Scientist: The site's most distinctive residue is a phenylalanine near the target's acidic tail. The target is a 2Fe-2S ferredoxin from Aphanothecaceae, and the binder is a nanobody, each numbered sequentially along its chain.

Target: MSRTPKIDETFSVTLINEKRDLDKTILVSEREIILDIAEQEQLKLPYSCRAGACIDCLGKVVKGQVDQSEKALEFLKPDELKAGYVLLCACSPRSDCVIETHQAEELFGED

Starting binder: QVKLQESGGGLVQPGESLTLSCAVSVRMKNVIRAGWYRQAPGKQREMVASILYHGRTDYLDSVKGRFTVSRDNTKNTVKLQMNSLKPEDTAIYYCNALIFLDGRSTDYWGQGTQVTVSS

Colleague: That is the target's Phe108, on a short helix. Every structure and binding outcome here is computed from models, and none is measured.

Scientist: The first round changes binder leucine 52 to glycine and arginine 104 to serine. Is the predicted hold any different?

Colleague: Yes, it is far weaker, with no reliable pose. In the starting design, which stays the baseline, Leu52 in CDR2 rests against target Phe75, while Arg104 in CDR3 only grazes target Asp56. Losing the leucine's greasy surface could matter, but the edits can't be separated.

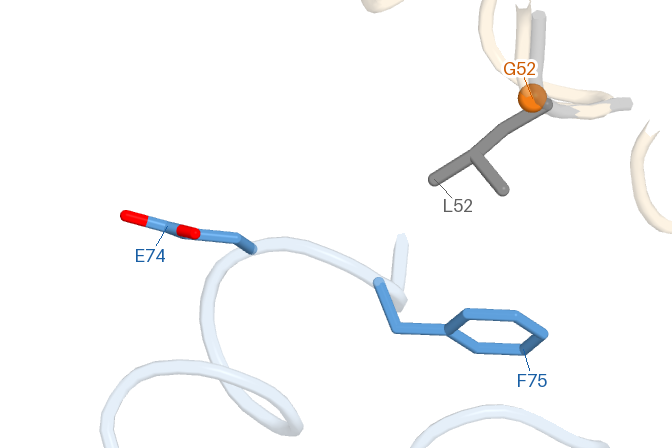
Leucine 52 to glycine near target Glu74 and Phe75, with the old side chain gray, the new orange and the target blue. In every panel, a dashed line is a polar contact in that particular model; some don't hold up in repeat predictions, and the text doesn't count them.

Scientist: Does asparagine 30 to serine, in CDR1, hurt binding?

Colleague: No, predicted binding is essentially unchanged. Either small polar residue just brushes target Phe108 and Glu110, so little seems at stake. Asn30 stays.

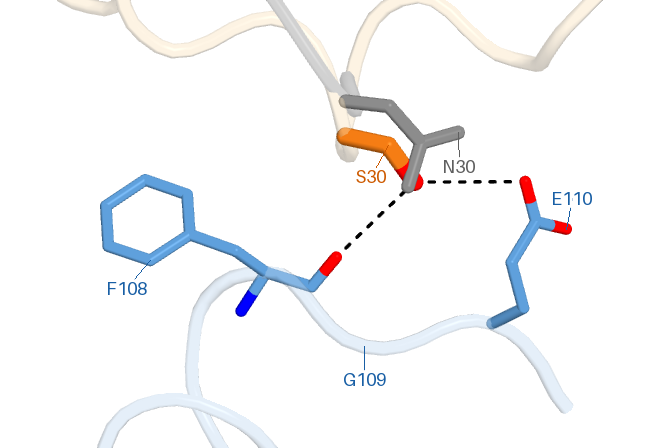
Asparagine 30 to serine near target Phe108 and Glu110.

Scientist: With isoleucine 32 to threonine, also in CDR1, is the complex more or less stable?

Colleague: More stable in the model, so Thr32 enters the baseline. Isoleucine lies against target Ile55, Phe75 and Phe108. Threonine keeps Ile55 and Phe108, and binder Arg27 gains a salt bridge to target Asp111. A smaller side chain may let the loop settle differently.

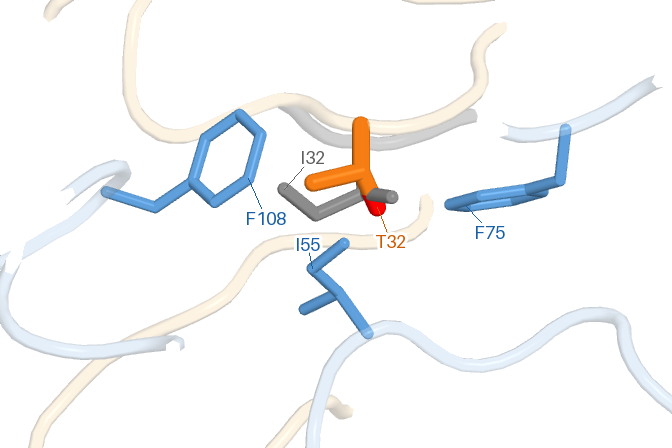
Isoleucine 32 to threonine among target Ile55, Phe75 and Phe108.

Scientist: Next door, does arginine 33 to tyrosine alter the hold?

Colleague: Yes, the predicted hold is much poorer, and the model finds no convincing placement. Arg33 only skims target Ala53 in this baseline, so contacts don't explain it. Perhaps a rigid ring can't fit where a flexible chain does. Arg33 stays.

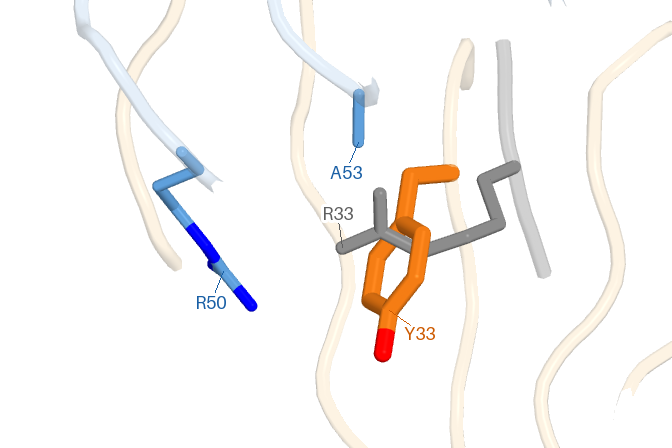
Arginine 33 to tyrosine near target Arg50 and Ala53.

Scientist: Does serine 105 to threonine, in CDR3, do any harm?

Colleague: Yes, it hurts predicted binding. Serine hydrogen-bonds to target Asp56 through both backbone and side chain. Threonine keeps that, adds a backbone bond to target Ser48 and touches Cys54. The extra contacts leave the loss unexplained, and we keep serine.

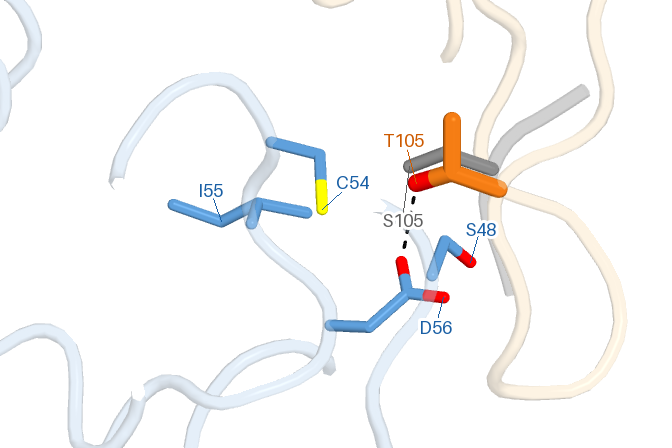
Serine 105 to threonine beside target Ser48, Cys54 and Asp56.

Scientist: Would phenylalanine 100 to methionine make the complex more or less stable?

Colleague: Far less stable, by prediction. This CDR3 ring spans target Ile55, Asp56, Ala104, Glu105 and Phe108. Methionine reaches only Ile55 and Ala104, and binder Arg27 loses its salt bridge. A thin chain seems unable to cover so broad a patch, so Phe100 remains.

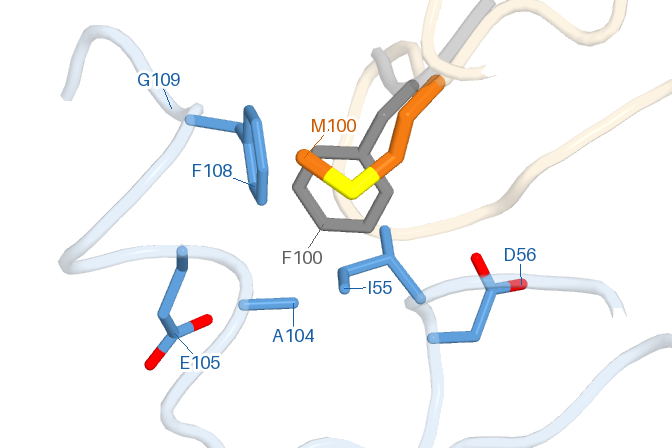
Phenylalanine 100 to methionine near target Ile55, Ala104 and Phe108.

Scientist: If we swap arginine 27 to lysine, in CDR1, does the binder hold differently?

Colleague: Not really; the prediction is much as before. Arginine pairs with target Asp111, whereas lysine finds no lasting partner. That suggests this bridge to the end of the tail contributes little. The baseline keeps Arg27.

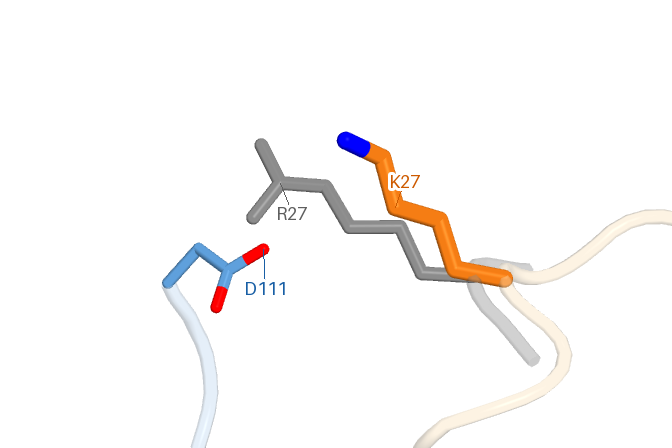
Arginine 27 to lysine near target Asp111.

Scientist: Does histidine 54 to tyrosine, in CDR2, hurt binding?

Colleague: No, it helps predicted binding greatly, and Tyr54 joins the baseline. Histidine hydrogen-bonds to the backbone of target Glu74 and Phe75 and leans on Lys77. Tyrosine keeps the Glu74 bond and lies across Leu76, Lys77 and Pro78, while binder Thr32 picks up target Phe75. The larger ring probably buries more of this stretch's nonpolar surface.

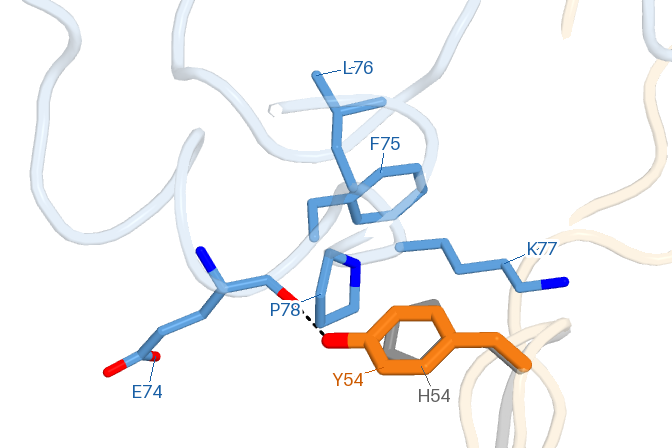
Histidine 54 to tyrosine along target Glu74 to Pro78.

Scientist: And phenylalanine 100 to tyrosine: more stable or less?

Colleague: About equally stable in the model. Tyrosine covers the same target residues, from Ile55 across to Phe108. The ring appears to do the work, with the hydroxyl merely tolerated. Phe100 stays.

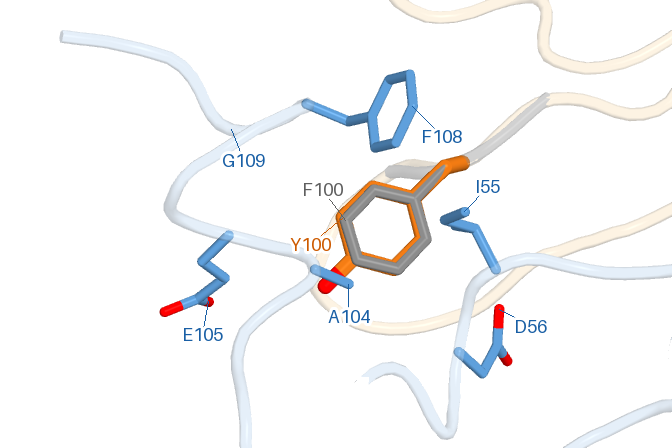
Phenylalanine 100 to tyrosine near target Ile55, Glu105 and Phe108.

Scientist: Does tyrosine 53 to arginine, in CDR2, change the grip?

Colleague: Yes, the predicted grip weakens sharply, so Tyr53 stays. It nestles among target Phe75, Lys77, Glu80 and Phe108, hydrogen-bonding to Glu80 and the Lys77 backbone. Arginine forms a salt bridge with Glu80, but leaves Phe75 and brings positive charge close to Lys77. Neighboring contacts shift too, with binder Tyr54 slipping off target Pro78. The bridge apparently can't replace the ring's fit.

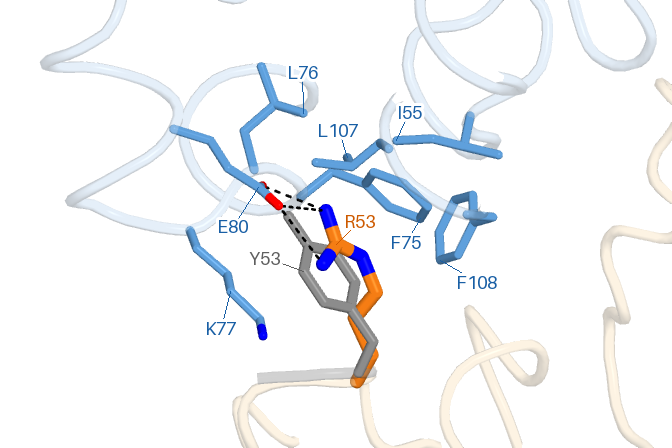
Tyrosine 53 to arginine among target Phe75, Lys77, Glu80 and Phe108.

Scientist: Is tyrosine 54 to glutamate harmful?

Colleague: Yes, predicted binding suffers badly. Glutamate touches target Lys77 without forming a salt bridge, and gives up Leu76, Pro78 and the Glu74 backbone bond. Binder Thr32 and Tyr53 also lose contacts. A small charged group seems a poor cover for this surface, and we keep Tyr54.

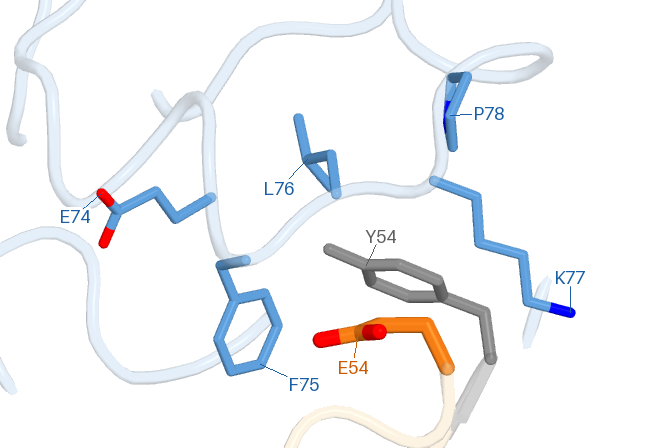
Tyrosine 54 to glutamate near target Leu76, Lys77 and Pro78.

Scientist: What does phenylalanine 100 to tryptophan do to stability?

Colleague: Predicted stability is about the same. Tryptophan keeps the ring's contacts and extends to target Gly109, but binder Arg33 and Gly103 lose hydrogen bonds to target Ala53 and Glu105. Gains and losses may cancel. The baseline is unchanged.

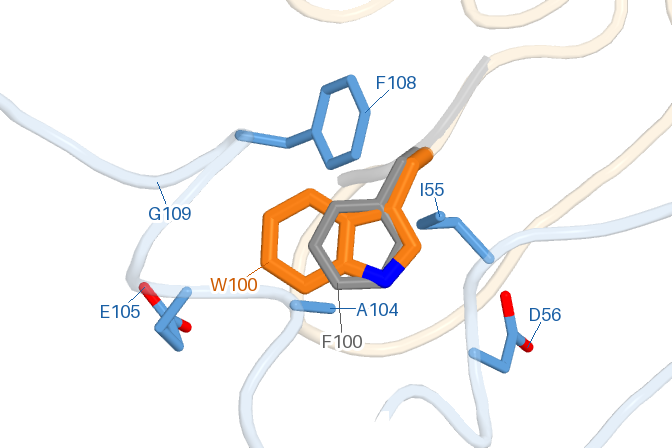
Phenylalanine 100 to tryptophan near target Ile55, Phe108 and Gly109.

Scientist: With phenylalanine 100 to leucine, does the binder hold any differently?

Colleague: Yes, it is predicted to hold less well, though the drop is smaller than methionine's. Leucine likewise reaches only target Ile55 and Ala104, and binder Thr32 loses target Phe75. Being hydrophobic seems insufficient without an aromatic face, so Phe100 remains.

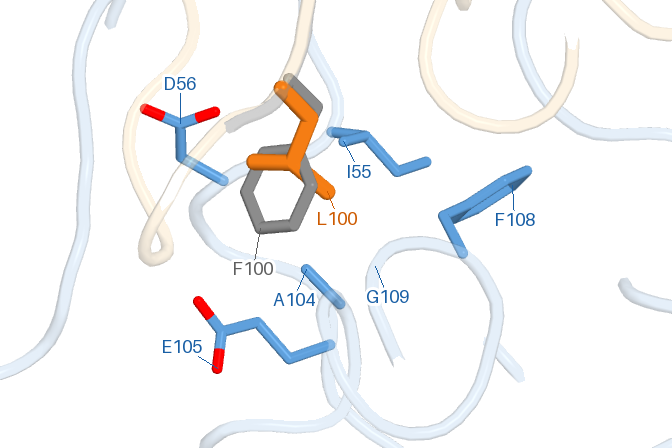
Phenylalanine 100 to leucine near target Ile55, Ala104 and Phe108.

Scientist: Do tyrosine 53 to asparagine and serine 105 to aspartate together hurt binding?

Colleague: Yes, severely in the prediction, which yields no trustworthy pose. Asparagine removes the ring lying against target Phe75 and Phe108, and aspartate puts negative charge where serine bonds to target Asp56. Either could be responsible, and neither is kept.

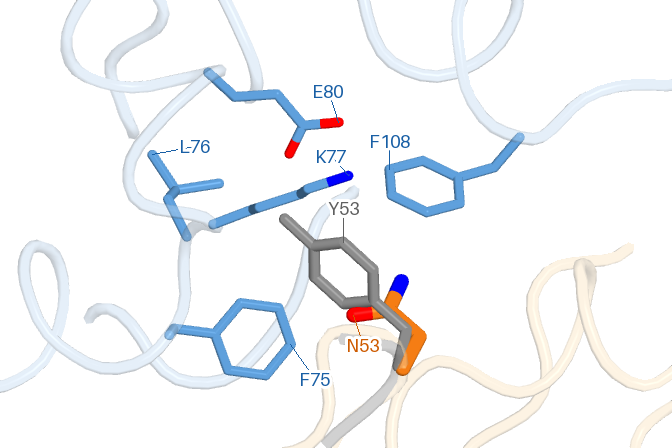
Tyrosine 53 to asparagine, laid onto the baseline's pose, near target Phe75, Glu80 and Phe108.

Scientist: With glycine 103 to lysine, in CDR3, is the complex more or less stable?

Colleague: Much less stable, the model says, and its arrangement becomes uncertain. Glycine's backbone hydrogen-bonds to target Glu105. Lysine might seem a natural partner for that acid, but the loop may need glycine's flexibility or lack room for a side chain. Gly103 stays.

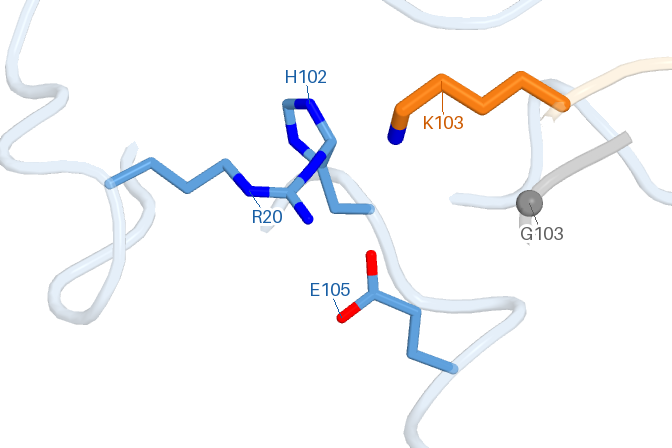
Glycine 103 to lysine near target Arg20, His102 and Glu105.

Scientist: Does the neighboring edit, aspartate 102 to lysine, affect the hold?

Colleague: Not really; the predicted hold is similar. Both residues hardly meet target Glu105, so reversing the charge probably has little to act on. We keep Asp102.

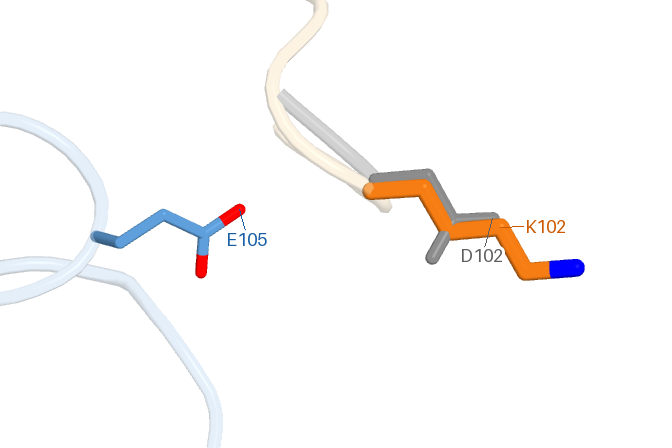
Aspartate 102 to lysine near target Glu105.

Scientist: Does pairing leucine 52 to phenylalanine with tyrosine 53 to arginine hurt?

Colleague: Yes, predicted binding falls steeply, and both edits are dropped. Phe52 meets target Phe75 just as leucine does. Arg53 bridges to target Glu80, touches Phe108 and bonds to the Phe75 backbone, but lacks tyrosine's packing on Phe75 and Lys77. Binder Arg33 and Tyr54 lose hydrogen bonds too. Arg53 alone is already very costly, so this says little about Phe52.

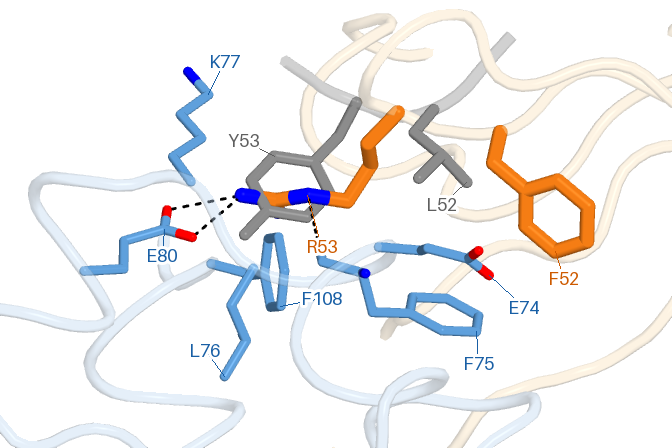
Tyrosine 53 to arginine and leucine 52 to phenylalanine near target Phe75, Lys77 and Glu80.

Scientist: With asparagine 30 to histidine and tyrosine 54 to tryptophan, is the complex more or less stable?

Colleague: More stable, by prediction, and both enter the baseline. His30 keeps the hydrogen bond that Asn30 now makes to the target's Phe108 backbone, and adds packing against Gly109 and Glu110 and a hydrogen bond to Glu110. Trp54 still covers target Leu76, Lys77 and Pro78, with its backbone partner moving from Glu74 to Phe75. Binder Thr32 loses target Phe75, and Gly103 loses its bond to target Glu105. Either edit, or both, could supply the gain.

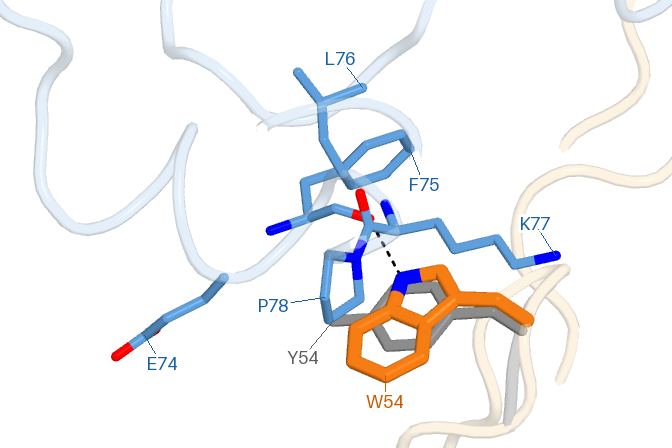
Tyrosine 54 to tryptophan along target Glu74 to Pro78.

Scientist: Which design is best overall?

Colleague: That last one, carrying His30, Thr32 and Trp54. It is predicted to bind far better than the start, with a confidently modelled interface.

Final binder: QVKLQESGGGLVQPGESLTLSCAVSVRMKHVTRAGWYRQAPGKQREMVASILYWGRTDYLDSVKGRFTVSRDNTKNTVKLQMNSLKPEDTAIYYCNALIFLDGRSTDYWGQGTQVTVSS

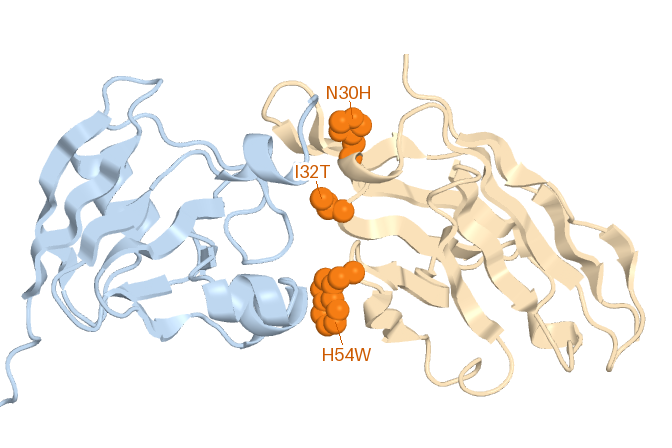
The final complex, with the target pale blue, the binder pale orange and side chains changed from the start as orange spheres.

Scientist: So what does this target want from a binder?

Colleague: The predictions favor aromatic rings at the main contact points. Binder position 100 suits phenylalanine, tyrosine or tryptophan, spanning target Ile55 to Phe108. Position 53 suits tyrosine, which combines packing on target Phe75 and Phe108 with a hydrogen bond to Glu80. Position 54 suits a large ring over target Leu76, Lys77 and Pro78.

Around those, they favor threonine over isoleucine at binder position 32 and keeping Arg33, Gly103 and Ser105. Leu52 is worth retaining and His30 is promising, though neither is tested alone. The edits at 27 and 102 make little difference.

They disfavor methionine or leucine at 100, and trading a ring at 53 or 54 for a charge. Despite the target's many acids, fitting its shape appears to matter more than adding salt bridges.